The binder covered a mixed surface on an archaeal TrkA family potassium uptake protein: an exposed strand with its adjoining loops, the flanking helices, and a hydrophobic patch near the N-terminus. All structures and outcomes here were in silico predictions, not measurements.

Target sequence: MRVLVIGAGKFGVRVIKQLRKNPKLEIIVADPHETPEAVAQGLIPKVDIRAHVTTLNFDEVVEKVRPDFVVLARTLQDWEKTDTPMGTQYVVGMERELTKSDVPVLPLSEDVL

Starting binder: MRLRYEGLDAYGRPVLAVEFGGERFRARVYPRQYEKVLRALERLAELLPPEERAEFRRALREFRRSVERAAQ

Backbone model:
């Protein structure tokens, strides 16, 4: 099963660490940064898809990767740090648009609420 | 990997808690995605160690029942 993980920052590290415990999962990681936290910690050797994934490029990324399952592992703080309109205050509109995809999309959030 | 069905959020959407080795995440599943996510998670259940499958499948059944109620 191929899993596309969108986000390799501090939250993405937590998600990737857990998914990697199952060797039957093939994990493909997307992040706009060359050395996000997951690379900086040596958890993964490199980012597989160097992109800020948004509604503008999601279909292209999915077509290239052909994942069975997409995990969104970006926090609101990650979105707020980008220079794009899609990195603004709240990601609800983005999640709605991505969940219109034919591929299963599971937005994750921290359970420290 | 474990799942728990946590019921509905303030907007009436089903919430899944995803637990891995002491980590816990929340996942919101949008209506367009109910069936696709259920099918993907059923496939994922087949890849789990046998001791994890029963609880995982129980959570999926609870989620599916909730989705079916919402469709009525």
């Amino acid at each position: 099963m191929r899993v596309l993980v969108i986000g390799a920052g501090k939250f993405g590290v937590r998600v990737i660490k857990q998914l990697r415990k199952n060797p039957k999962l093939e994990i493909i990681v997307a992040d706009p940064h060359e050395t996000p936290e997951a690379v900086a910690q040596g958890l993964i050797p490199k980012v597989d898809i160097r992109a800020h994934v948004t509604t503008l490029n999601f279909d292209e990324v999915v077509e290239k990767v052909r994942p069975d399952f997409v995990v969104l592992a970006r926090t609101l703080q990650d979105w707020e740090k980008t220079d794009t309109p899609m990195g603004t205050q709240y990601v609800v509109g983005m999640e709605r648009e991505l969940t219109k995809s034919d591929v299963p999309v599971l937005p994750l959030s921290e359970d420290v609420l | 990997m474990r799942l728990r069905y946590e019921g509905l959020d303030a907007y009436g959407r089903p919430v899944l808690a995803v637990e891995f080795g002491g980590e816990r995440f929340r996942a919101r599943v949008y209506p367009r995605q109910y069936e696709k996510v259920l099918r993907a998670l059923e496939r994922l259940a087949e890849l789990l160690p046998p001791e994890e499958r029963a609880e995982f499948r129980r959570a999926l059944r609870e989620f599916r029942r909730s989705v079916e109620r919402a469709a009525q």

Every change was made in the binder, on the running best, which began as the starting design.

## Step 1: Y30I/Q33S

Y30, in a loop, lay against target E95, R96, T99 and P107. Q33, on the helix, hydrogen-bonded to the target backbone at T99, S101, V103 and V105. The pair ranked worse. I30 only grazed the target and S33 kept just the T99 bond, so both side chains were probably too short.

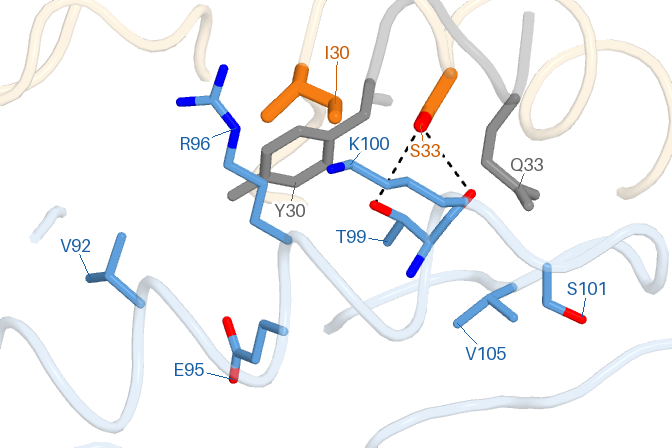
Y30I/Q33S near target R96, T99 and V105, with old side chains gray, new ones orange and target residues blue. Each close-up shows one of several predicted models, with close polar atoms joined by dashes; the description keeps to bonds found in a majority of the models.

## Step 2: F20V

F20, on the second strand, rested on target Q18 and L19. This change was predicted to be beneficial and became the running best. V20 kept Q18, binder F25 also reached it, and binder R13 gained a salt bridge to target E95. The smaller side chain may have let the sheet settle more comfortably.

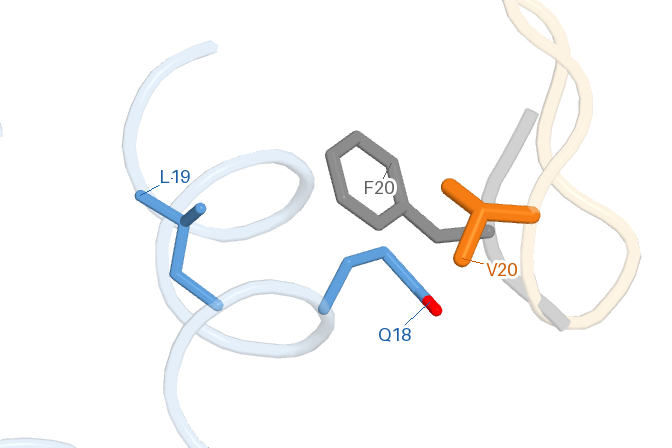
F20V beside target Q18 and L19.

## Step 3: R32K/Q33I

R32, on the helix, contacted target T99 and K100, while Q33 bonded to the target loop's backbone. The result was a far poorer predicted binder. The pose shifted, leaving I33 on target R96 and K32 hardly in contact. Isoleucine's side chain cannot hydrogen-bond, which plausibly removed an anchor, though neither change was isolated.

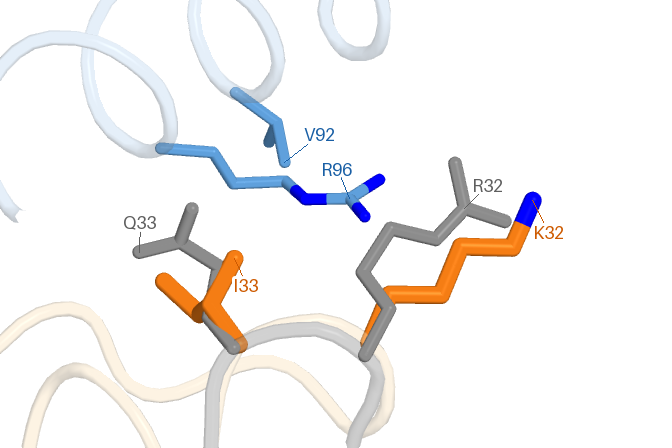
R32K/Q33I near target V92 and R96, with the old binder overlaid on the new pose.

## Step 4: Y11D/R26E

Y11, in a loop, had no lasting target contact. R26, on the third strand, paired backbones with target S109 and formed a salt bridge with D111. These changes were predicted to weaken binding. E26 preserved the pairing but put negative charge beside target D111, a likely penalty. D11 made no steady contact.

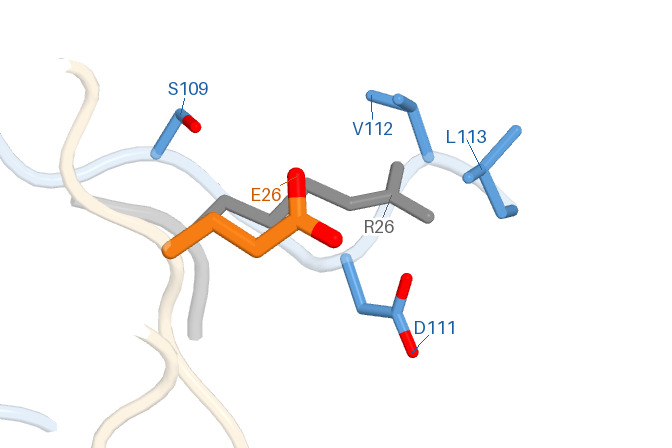
R26E near target S109 and D111.

## Step 5: E23Y

E23, on the third strand, touched target R14 and Q18 and formed a salt bridge with R14. Tyrosine ranked worse. It still leaned on R14, but the charge pairing was gone, and binder F25 lost target V15 and Q18. A ring seemed a poor substitute for the acid.

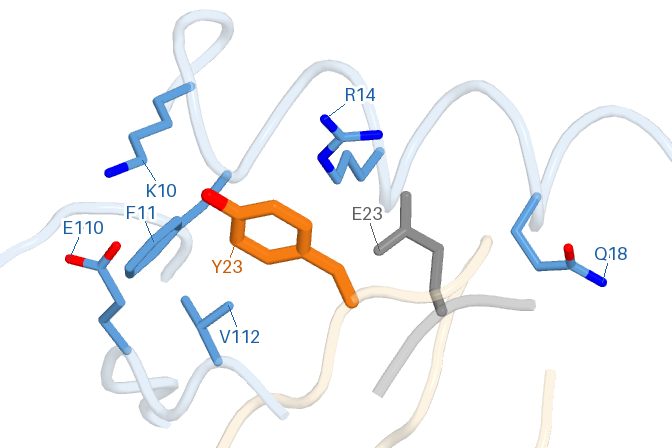
E23Y near target F11, R14 and Q18.

## Step 6: R24L/R43Y

R24, on the third strand, formed a salt bridge with target D111, and R43, on the helix, with D68. Replacing both was predicted to destabilize the complex severely. L24 found target L113 and Y43 found M1, but these nonpolar contacts apparently could not make up for the lost charge pairs.

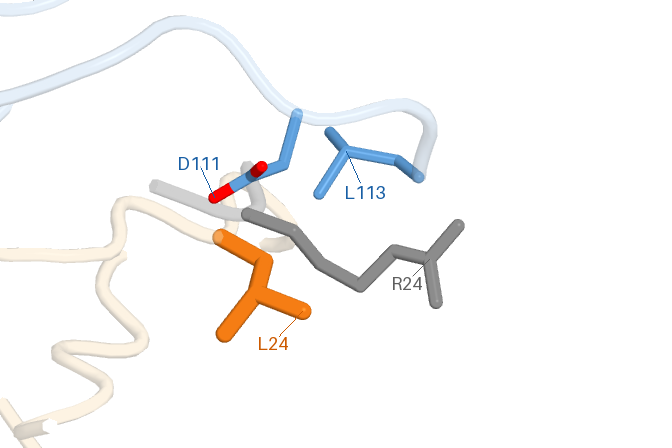
R24L near target D111 and L113.

## Step 7: E23L/A40N

E23 paired with target R14, and A40, on the helix, sat against F69 and P104. This version was a poorer predicted binder. In a shifted pose, L23 met target F11, R14 and L108, while N40 bonded to the D68 backbone. Losing the salt bridge and placing an amide at a hydrophobic spot could both have contributed.

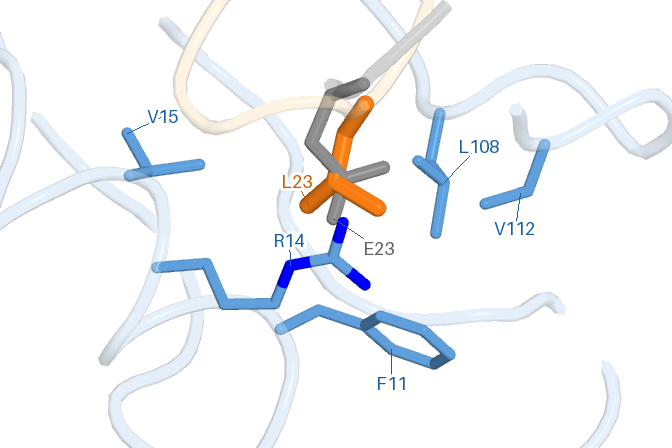
E23L near target F11, R14 and L108, with the old binder overlaid on the new pose.

## Step 8: L41I

L41, on the helix, pressed against target F69. Its isomer ranked far worse. I41 scarcely reached F69, suggesting that shape mattered more than hydrophobicity alone. Isoleucine branches nearer the backbone and is also somewhat less suited to helices.

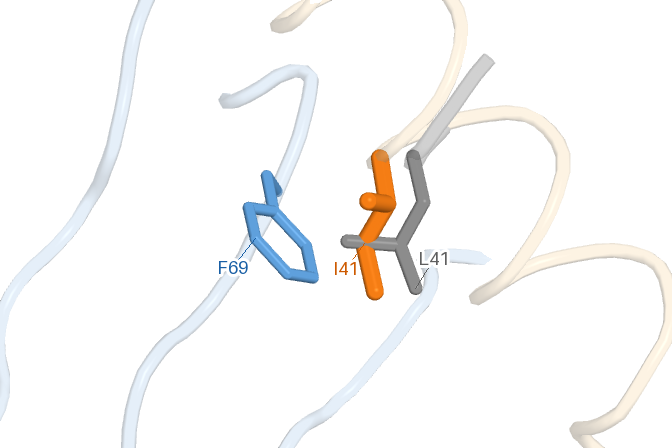
L41I beside target F69.

## Step 9: R32D

R32 lay along target T99 and K100. Aspartate was predicted to be strongly deleterious. D32 barely met either residue, and binder R28 lost its backbone bond to target P107. Although an acid might seem to suit K100, this one was probably too short.

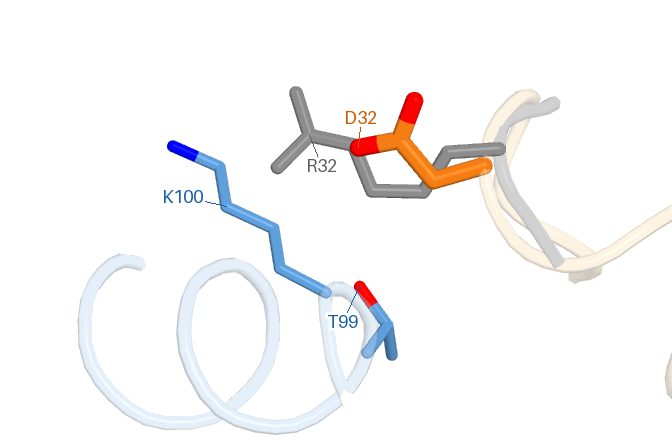
R32D near target T99 and K100.

## Step 10: R26V/A27S

R26 paired with target S109 and D111, and its strand neighbor A27 touched L106. Together the changes ranked worse. V26 kept the backbone pairing without the salt bridge, and S27 bonded to the target P107 backbone as binder R28 lost its own bond there. The hydroxyl may have disturbed the strand pairing.

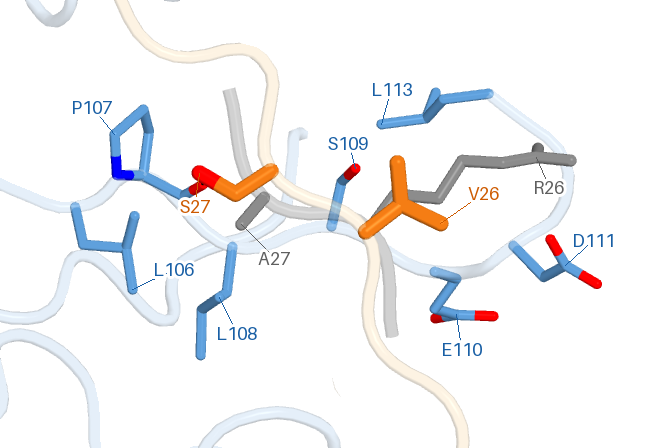
R26V/A27S along target L106, P107, S109 and D111.

## Step 11: Y11E

Y11 made no persistent contact with the target. Glutamate was predicted to weaken binding. E11 made none either, but binder R13 lost target E95, and binder R28 lost its bonds to P107 and S109. Both acidic variants thus fared worse, perhaps indirectly, since this position's own contacts offered no explanation.

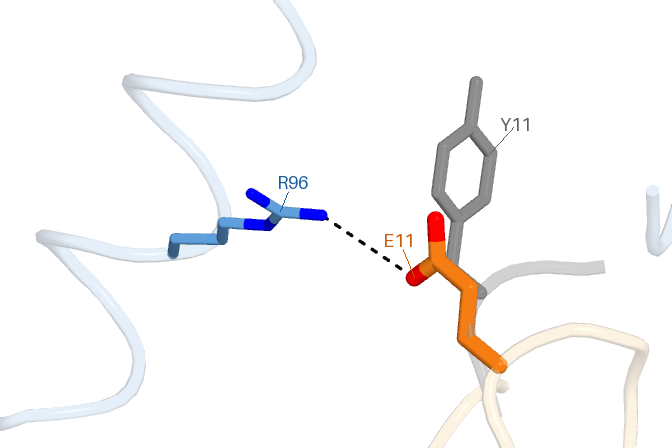
Y11E with target R96.

## Step 12: R26V/R32D

R26 engaged target S109 and D111, and R32 touched T99 and K100. The combination was predicted to be deleterious. V26 stayed paired with S109 but gave up the salt bridge, and D32 retained only K100. The setback was smaller than with R32D alone, hinting that valine was not the main problem.

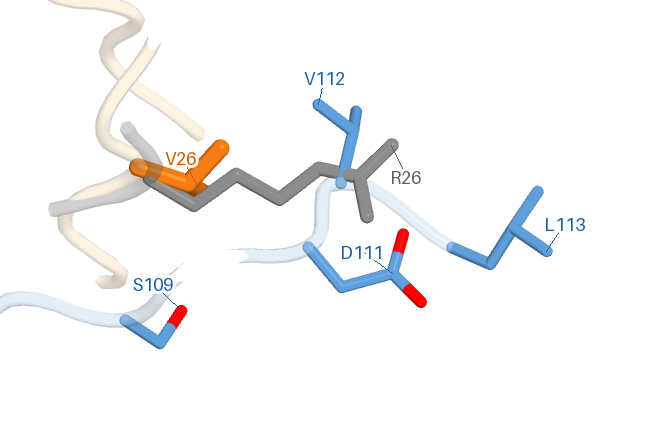
R26V near target S109 and D111.

## Step 13: R13E/F25N

R13, on the second strand, formed a salt bridge with target E95. F25, on the third, nestled among target F11, R14, V15 and Q18. The design ranked far worse. E13 had no steady partner, N25 kept only F11, and binder R24 lost target D111. Removing the ring likely left a gap, though the charge reversal may have shared the blame.

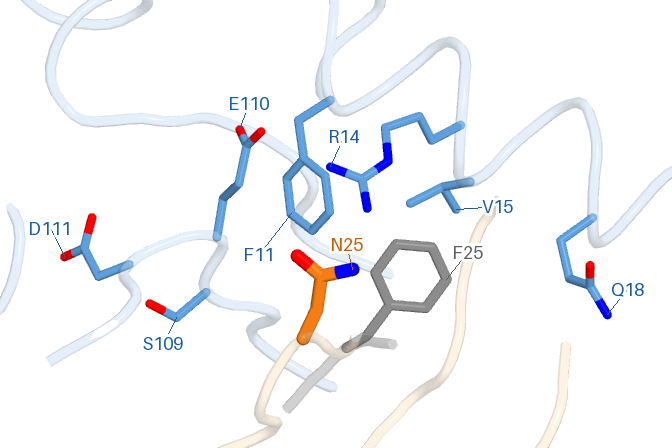
F25N near target F11, R14, V15 and Q18.

## Step 14: R26V/R32K

R26 again started against target S109 and D111, and R32 against T99 and K100. This pair was predicted to destabilize the complex. V26 kept the strand pairing and touched D111 and V112, but K32 found no stable partner. Both arginines' contacts were apparently given up for too little in return.

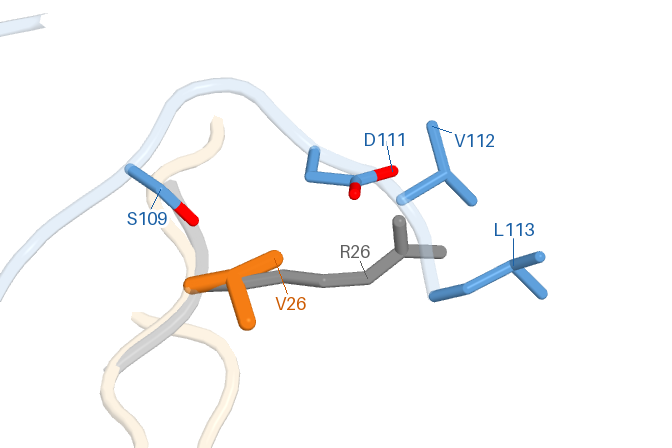
R26V near target S109, D111 and V112.

## Step 15: R26V/K36L

R26 held target S109 and D111, while K36, on the helix, lay over D102 and P104. The result was a better predicted binder and became the running best. V26 kept the backbone bond, and L36 covered the same residues as lysine had. Leucine plausibly suited the proline ring better. Since the other R26V combinations had ranked worse, K36L was the likelier contributor, but it was never tested alone.

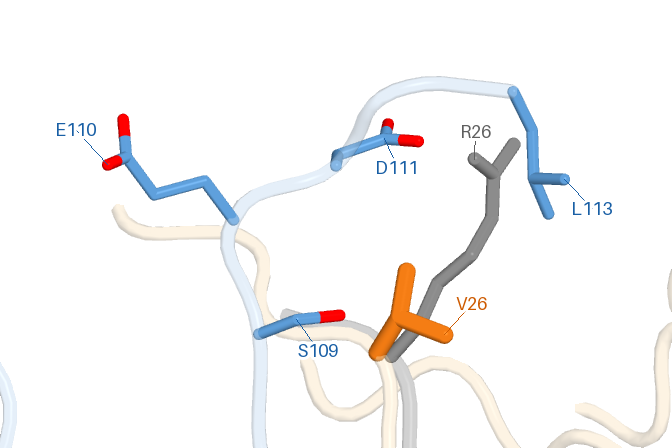
R26V near target S109, E110 and D111.

## Step 16: R32K/V37L

R32 now touched only target K100, and V37, also on the helix, just brushed P104, V105 and L106. These changes were predicted to strengthen binding and were carried forward. L37 packed against that stretch, while K32 bonded to the K100 backbone and formed a salt bridge with target D102. Lysine had made little contact in earlier variants, so the neighboring leucines may have helped position it.

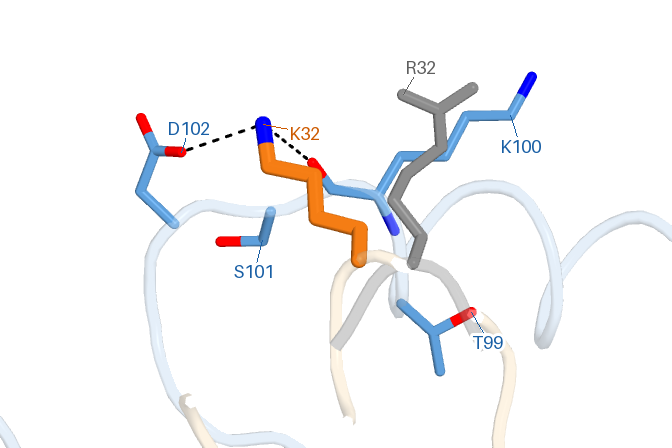
R32K near target K100 and D102.

## Step 17: E6V/L41F

E6, on the first strand, had no regular target contact, and L41 rested on target F69. The pair ranked far worse. V6 reached target L113, while F41 contacted L106 instead of F69. As with isoleucine, losing the fit against F69 was a plausible cause, though E6V could have contributed.

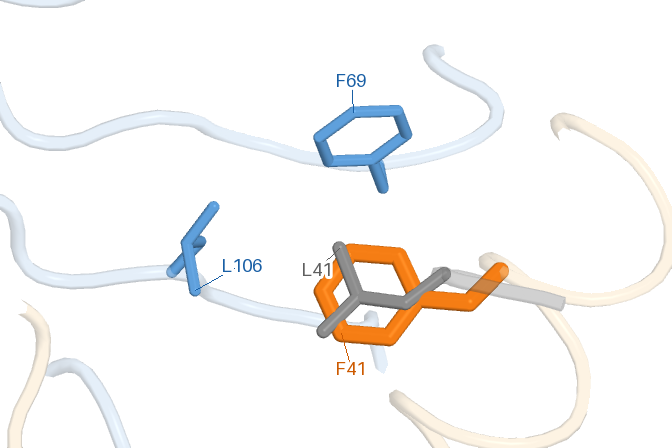
L41F near target F69 and L106.

## Step 18: F25Y/Y30M

F25 sat against target F11, R14 and L108, and Y30 against R96. Changing both was predicted to be deleterious. Y25 hydrogen-bonded to R14 and reached S109 and E110, but M30 only skimmed R96 and T99, and binder R28 lost its S109 bond. The added polar contact apparently did not offset these losses.

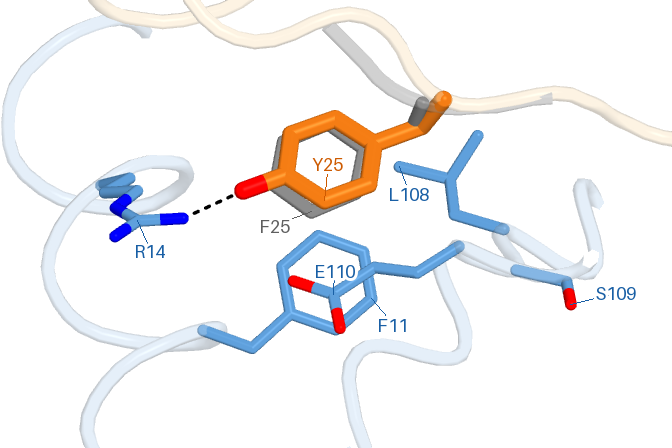
F25Y near target F11, R14, L108 and E110.

## What the predictions favored

The overall best came from step 16. It carried F20V/R26V/R32K/K36L/V37L and ranked far better than the start, with a confidently predicted interface.

Final binder: MRLRYEGLDAYGRPVLAVEVGGERFVARVYPKQYELLLRALERLAELLPPEERAEFRRALREFRRSVERAAQ

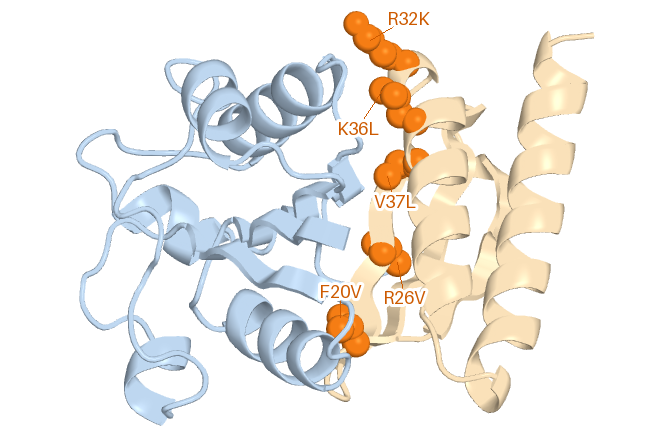
The final complex, with the target pale blue, the binder pale orange and the changed side chains as orange spheres.

Along the binder's sheet, the predictions favored backbone pairing from position 26 to target S109, for which valine sufficed in the final combination. They also favored F25 against target F11, R14 and L108, a compact valine at 20, an acid at 23 near target R14, and tyrosine at 30 on target R96.

Along the helix, they favored Q33 bonding to the target loop's backbone, leucines at 36 and 37 around target P104, and a small A40 with L41 against target F69. Binder L44 and L47 covered target M1 but were never varied. Positive side chains at 24, 32 and 43 met target D111, D102 and D68, although K32 paired only in the presence of both new leucines.

The predictions argued against acids at binder positions 11, 26 and 32, replacing Q33 or L41, shrinking F25, and trading away the salt bridges at 24 and 43 together. Many of these preferences came from paired changes, so they were less certain than the single-change results at 11, 20, 23, 32 and 41.